The target is a bacterial Fe-S hydro-lyase tartrate dehydratase beta-type catalytic domain-containing protein.

Target sequence: MAKIVKIITPLTDEVVSNLKAGDMVSITGYIYTGRDAAHKRLFSLLQKGEKLPIEIRNQIIYYVGPAPAKPGYACGAAGPTTSYRMDPYAPALLDKGLKGMIGKGLRSKEVIESMKKNNAVYFHPLYIFSISLA

Starting nanobody (VHH), numbered sequentially along the chain: EVQLVESGGGQVETGGSLRLSCQASGSTSRIYQYAWFRQRPGKEREFVATISTKEDITTYGSSVKGRFTISRDNAKSTVYLQMNSLKPEDTAVYYCYANLGRDESWGQGTQVTVSS

Here is the predicted structure of the unmutated complex.
């Protein structure tokens, strides 16, 4: 029987430090959603030194929602994964306190290093048992 | 092992207030996070509020935000839920919860009944 680790947002360093690769999780609380267009907007605000419209500190972003057509990218087995599209923006959000991300596919070396630096976590949807939104 | 015991439940009229307490005992230094959940009749257990044990990071469910306040006293290993402006919809069994990371503890619950 697989063990399910309960996570209640906002995430803390203690919660993240107790997670192990391959854990199945049950998430309760608030989860933000957004894909590449939303991330680009947040990144632009950060680059200008402006206040974000949402509080991301200790929060989770689930990489879902409508996305514009990908210019210059092919879809298929050899193309970039869904999460890869957010890689240019993720380190900046992690540096501002984002603690979790949910998505499919591999993350760049830069994102992985940022996650270690910021004690953050990345979940694949297959390892999420349930989500209960507040 | 961590044991949780709730108190402070009871009956109150609409618009009234109640304060719930939850006393933790045992290996309480392992607790990273306290929370309150509730279960309304015929419904699934739902999140009410949470507080971390270190940084006072709090979050509230949308139906209680602005009316309920979670707080804690680490020296007494106690967590509180101040419930103001109570509505009949708040009638439920309220459960205290402690997050130990890879383990958890639940109280047995205390009944709150809000009459019209």
């Amino acid at each position: 029987m697989a063990k399910i680790v309960k996570i209640i947002t906002p995430l803390t360093d203690e919660v993240v430090s107790n997670l192990k690769a391959g854990d199945m999780v049950s998430i309760t609380g608030y989860i933000y959603t957004g894909r590449d267009a939303a991330h680009k907007r947040l990144f632009s605000l950060l680059q200008k030194g402006e206040k974000l419209p949402i509080e991301i500190r200790n929060q989770i972003i689930y990489y879902v929602g409508p996305a514009p057509a990908k210019p210059g990218y092919a879809c298929g087995a050899a193309g970039p994964t869904t999460s890869y599209r957010m890689d240019p923006y993720a380190p900046a959000l992690l540096d501002k306190g984002l603690k979790g991300m949910i998505g499919k596919g591999l993350r760049s070396k830069e994102v992985i290093e940022s996650m270690k630096k910021n004690n953050a976590v990345y979940f694949h949807p297959l390892y999420i048992f349930s989500i209960s939104l507040a | 092992e961590v044991q949780l015991v709730e108190s402070g439940g009871g009956q109150v009229e609409t618009g009234g207030s109640l304060r719930l307490s939850c006393q933790a005992s045992g290996s309480t230094s392992r607790i990273y996070q306290y929370a309150w959940f509730r279960q309304r009749p015929g419904k699934e257990r739902e999140f009410v509020a949470t507080i971390s044990t270190k940084e006072d990071i709090t979050t509230y469910g949308s139906s209680v935000k602005g009316r309920f306040t979670i707080s804690r006293d680490n020296a007494k290993s106690t967590v509180y839920l101040q419930m103001n402006s109570l509505k009949p919809e708040d009638t439920a069994v309220y459960y205290c919860y402690a997050n130990l990371g890879r383990d958890e503890s639940w109280g047995q619950g205390t009944q709150v009944t809000v009459s019209s």

All structures and binding outcomes here are computed predictions, not measurements.

## Q33G in CDR1

Against the target, the Q33G variant is predicted to perform far worse than the starting design, which serves as the template. The binder's Q33 hydrogen-bonds to the backbone of target I8, a strand residue, and also packs against it. Glycine has no side chain to do either job, which may be why no reliable binding pose emerges. Q33 stays.

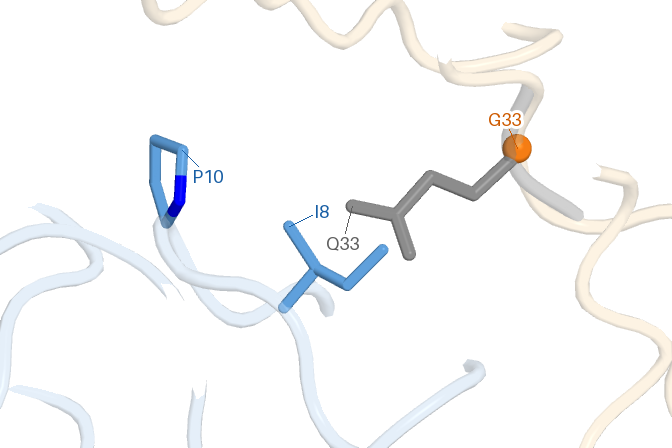
Q33G laid onto the starting design's pose, with the old side chain in gray, the new residue in orange and target I8 and P10 in blue. The close-ups each come from a single predicted structure, whose polar contacts are dashed; the text follows the consensus of the predictions, so the two can differ.

## N99S in CDR3

With N99S, predicted binding comes out stronger than for the template. The asparagine only grazes target K6, and the smaller serine makes no lasting contact with the target. Further along the loop, however, binder D103 gains a salt bridge to target K3, so the benefit may be indirect, with serine letting CDR3 settle more favorably. N99S joins the template.

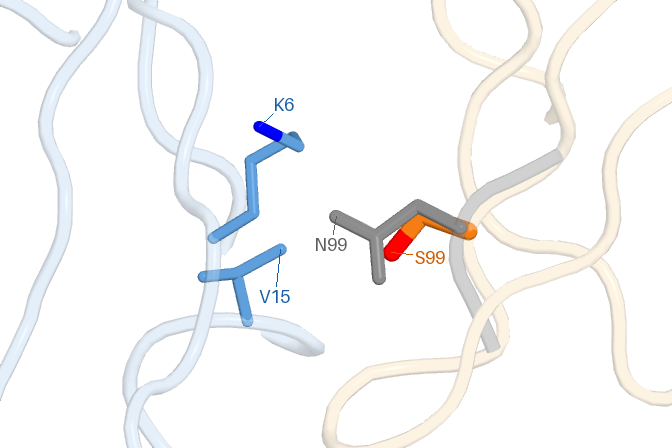
Binder mutation N99S beside target K6 and V15.

## R102P in CDR3

Our model suggests that R102P severely hinders recognition of the target. In the template, R102 forms a salt bridge with target D23, hydrogen-bonds to the backbone of target N18 and lies against target K20 despite their shared positive charge. Its own backbone hydrogen-bonds to target K3.

The proline variant cannot be placed on the target with confidence. Proline lacks the charge, reach and backbone NH of arginine, and it restricts the loop's shape, any of which could contribute. The mutation is dropped.

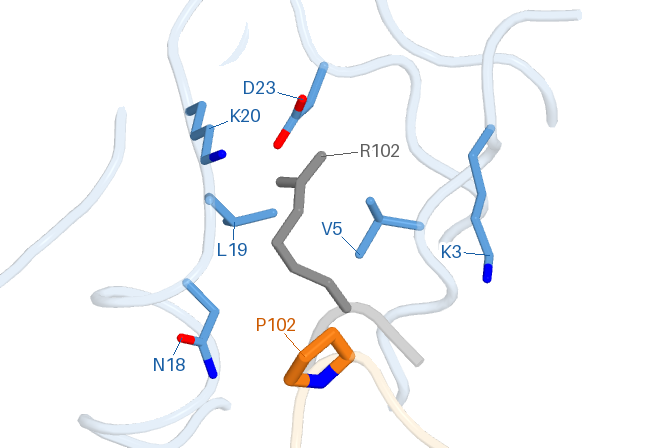
R102P with target K3, V5, N18, L19, K20 and D23.

## Y32L in CDR1

For Y32L, the prediction is improved binding relative to the template. The tyrosine rests against E14 on a target helix, while leucine keeps that contact and also reaches the neighboring V15. A compact aliphatic side chain seems to suit this patch, where the valine and the methylene groups of the glutamate offer nonpolar surface. Y32L is carried forward alongside N99S.

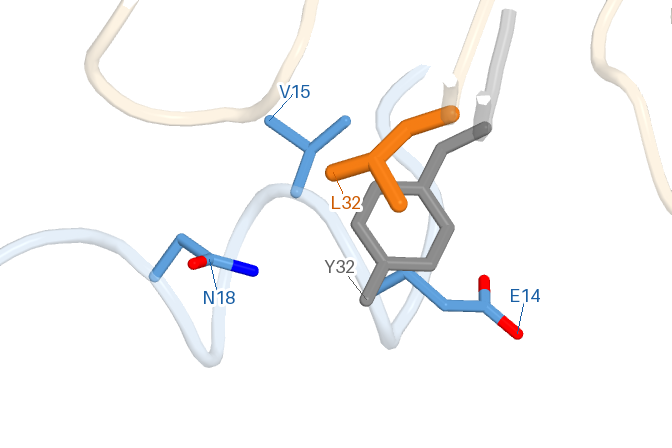
Y32L next to target E14, V15 and N18.

## L32I in CDR1

The L32I variant is predicted to perform better against the target than the leucine template. Both isomers touch target E14 and V15, so the contacts do not explain the gain. Isoleucine branches closer to the backbone and may simply fit the same patch more snugly. The template now carries I32 and S99.

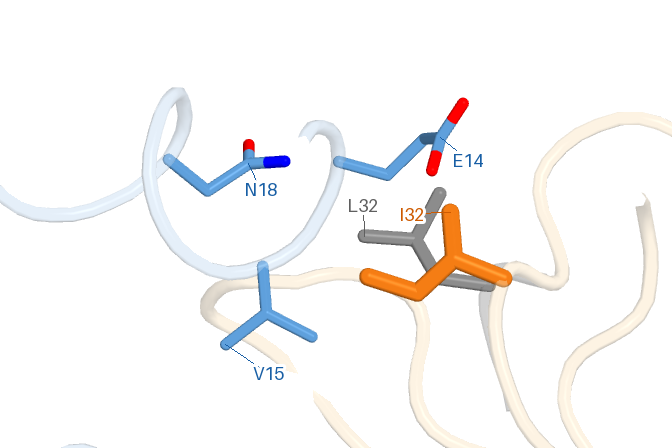
L32I with target E14, V15 and N18.

## G101I in CDR3

With G101I, computed binding comes out much weaker than for the template. The glycine sits at the edge of contact with target V5, K6 and N18. Isoleucine packs against N18, but binder I32 loses its contact with target V15, and binder S62 loses a hydrogen bond to the backbone of target A134. Binder E55 also ends up near target D13, bringing two negative charges together.

Changes this widespread suggest that the added bulk shifts how the whole nanobody sits. G101 is retained.

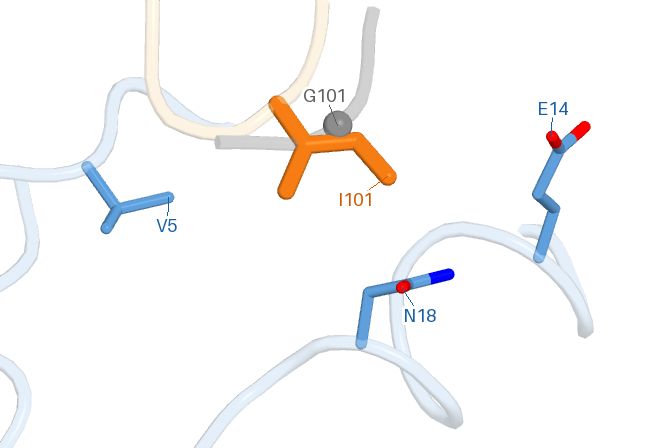
G101I near target V5, E14 and N18.

## Y97L in CDR3

Our model suggests that Y97L has little effect on recognition of the target. The tyrosine ring lies against K6 and I8 on the target strand, whereas the shorter leucine only brushes them. Close packing from this position therefore appears dispensable. With nothing gained, the template keeps Y97.

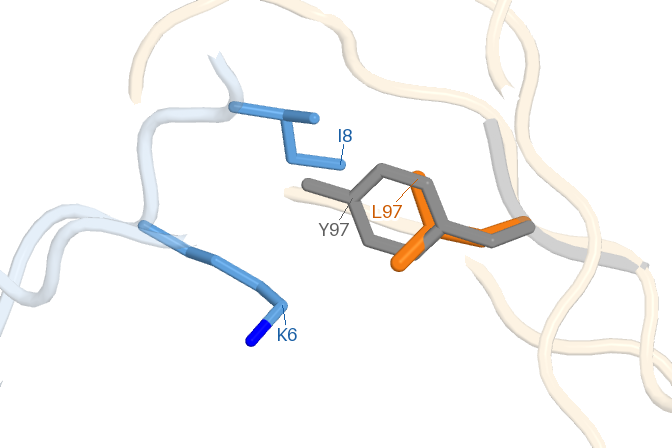
Y97L beside target K6 and I8.

## R102N in CDR3

For R102N, the prediction is greatly weakened binding relative to the template. Asparagine preserves the backbone hydrogen bond and the packing with target K3, but gives up the salt bridge to target D23 and the contacts with target N18 and K20. The adjacent binder D103 also loses its salt bridge to K3. A short, neutral amide apparently cannot span this site as arginine does, and R102 stays.

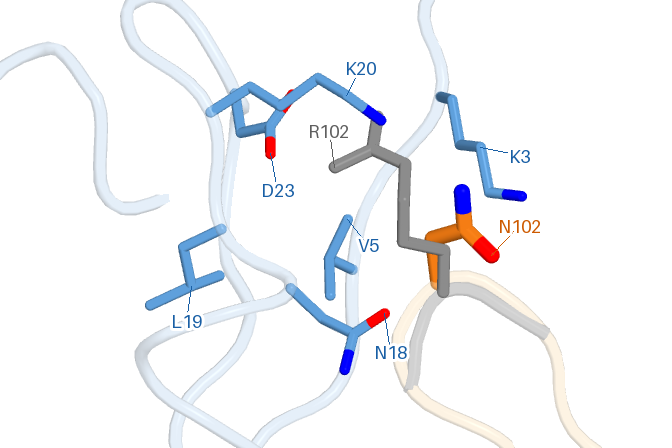
R102N among target K3, V5, N18, L19, K20 and D23.

## Y97P in CDR3

Against the target, the Y97P variant is predicted to perform far worse than the template. Where tyrosine contacts target K6 and I8, proline leaves the nanobody without a dependable pose. Since leucine loosens the same contacts at no evident cost, lost packing is an unlikely cause. More probably, proline distorts the backbone at the base of CDR3. The mutation is not kept.

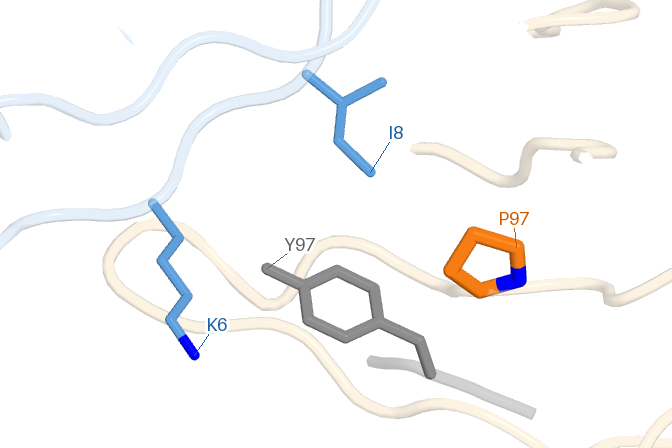
Y97P with target K6 and I8.

## R102H in CDR3

With R102H, modelled binding comes out weaker than for the template. Histidine keeps the hydrogen bonds to target K3 and the N18 backbone, and it packs against target V5, K20 and D23. The salt bridge to D23, however, becomes a hydrogen bond.

Histidine is mostly uncharged at neutral pH, so losing the charge pair plausibly explains the cost. The surviving contacts may be why it suffers less than asparagine. Arginine remains in the template.

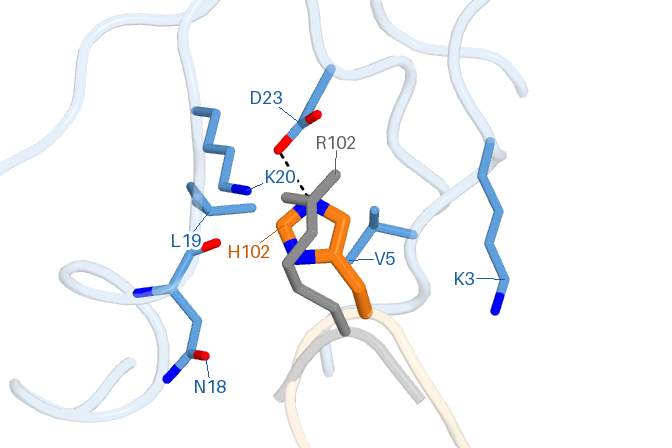
R102H alongside target K3, V5, N18, L19, K20 and D23.

## Y97F in CDR3

Our model suggests that Y97F leaves recognition of the target essentially unchanged. Phenylalanine covers target K6 and I8 as tyrosine does, and binder F37 and W106 pick up contacts with K6 that bring no clear benefit. The tyrosine hydroxyl seems unnecessary, in agreement with the leucine variant. The template stays as it is.

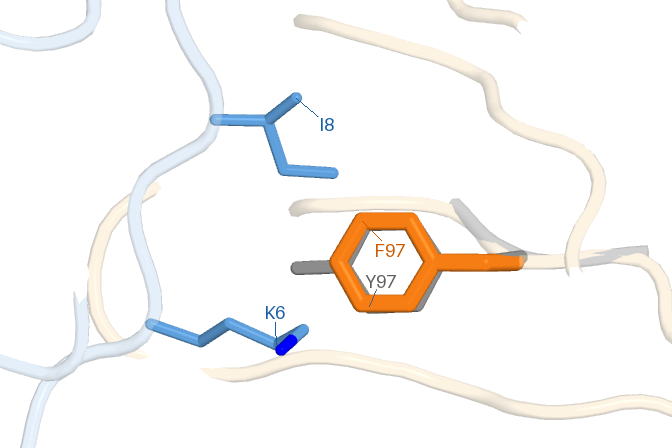
Y97F next to target K6 and I8.

## S52A in CDR2

For S52A, the prediction is about the same binding as for the template. Serine and alanine each make only glancing contact with T12 in a target loop. Nearby, binder K54 loses its salt bridge to target E14, which suggests that neither this charge pair nor the serine hydroxyl contributes much. S52 is retained.

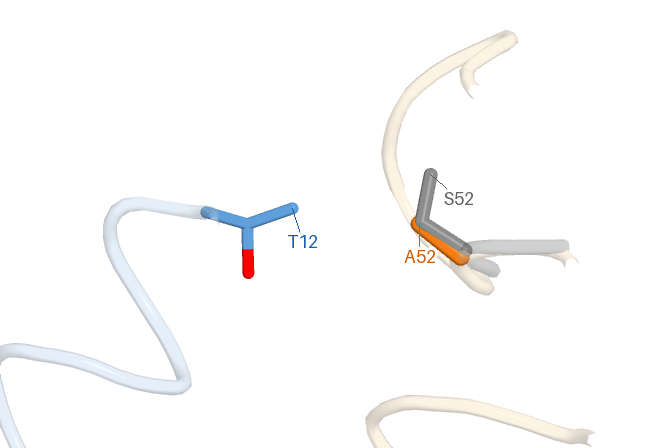
S52A beside target T12.

## T58V in CDR2

The T58V variant is predicted to perform on a par with the template. Threonine only skims target P10, and valine, which has a methyl in place of the hydroxyl, makes no persistent target contact. The position looks peripheral, with its binder neighbors I57 and T59 supplying the packing against P10. T58V is not carried forward.

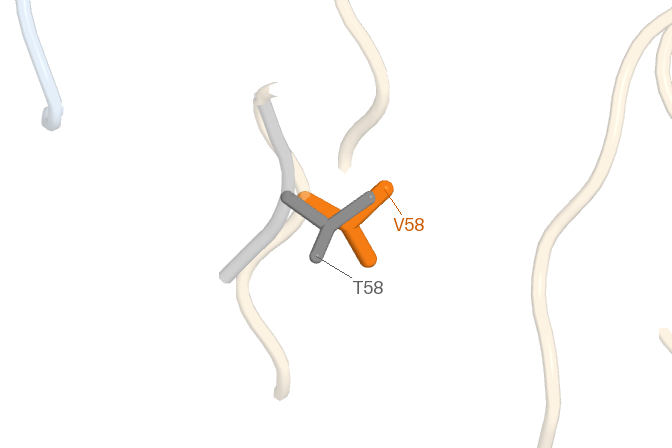
T58V, with no target residue close enough to be drawn.

## G101T in CDR3

With G101T, predicted binding comes out far weaker than for the template. Like isoleucine, threonine trades glycine's faint contacts with target V5, K6 and N18 for packing against N18 alone. This time no contacts are lost elsewhere, so the size of the drop is not readily explained.

Both a polar and a nonpolar branched residue fare badly here, suggesting that the loop needs glycine's small size or backbone freedom. G101 stays.

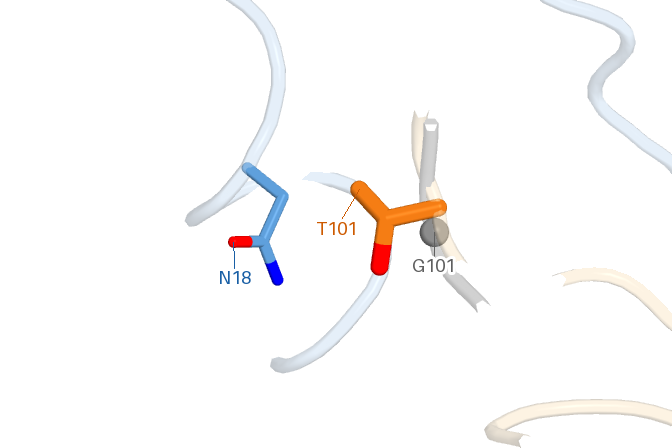
G101T next to target N18.

## K54R in CDR2

Our model suggests that K54R makes no real difference to recognition of the target. Lysine and arginine both lie against target E14 and form a salt bridge with it. Either long, positive side chain appears to suit this helix glutamate, and the template keeps K54.

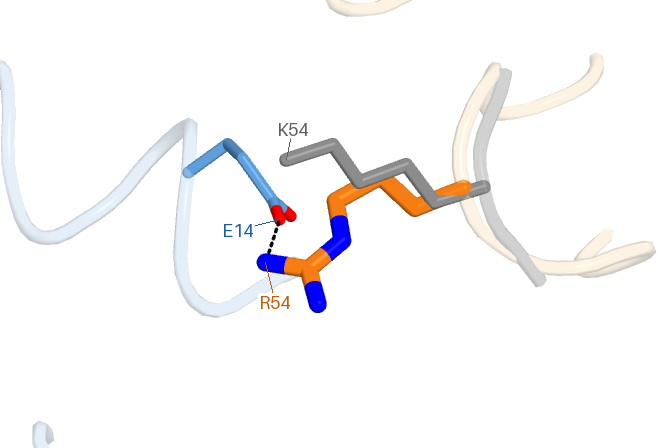
K54R with target E14.

## The final design and what the target wants

The best design overall carries N99S and Y32I, the latter reached by way of leucine. It is predicted to bind far better than the starting nanobody, and its interface is modelled with confidence.

Final sequence: EVQLVESGGGQVETGGSLRLSCQASGSTSRIIQYAWFRQRPGKEREFVATISTKEDITTYGSSVKGRFTISRDNAKSTVYLQMNSLKPEDTAVYYCYASLGRDESWGQGTQVTVSS

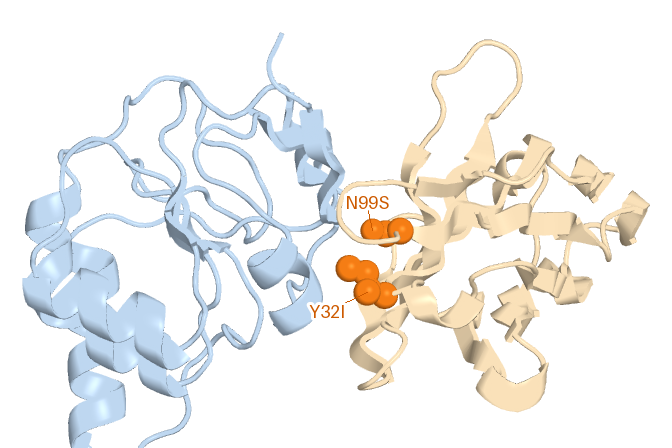
The whole final complex, with the target in pale blue, the binder in pale orange and the side chains that differ from the start as orange spheres.

The predictions favor arginine at binder position 102, where its length and charge let it reach both target D23 and the N18 backbone. They also favor keeping Q33, which hydrogen-bonds to the backbone of target I8, although glycine is the only alternative tried. Position 32 does best with an aliphatic side chain against target E14 and V15, with isoleucine ahead of leucine and leucine ahead of tyrosine. Serine is preferred to asparagine at 99, perhaps because it helps binder D103 pair with target K3.

Around these positions, binder F37, F47 and T50 cover target I8, while binder I57 and T59 cover target P10. Binder Y60 and S62 add hydrogen bonds to target Y30 and A134, respectively. None of these residues is mutated, so their individual importance is untested. Among the positions that are varied, the predictions allow leucine or phenylalanine at 97, alanine at 52, valine at 58 and arginine at 54, each without clear gain.

The changes to avoid, by the same predictions, are proline at 97 or 102, a shorter neutral residue at 102, loss of the side chain at 33, and a branched residue in place of G101.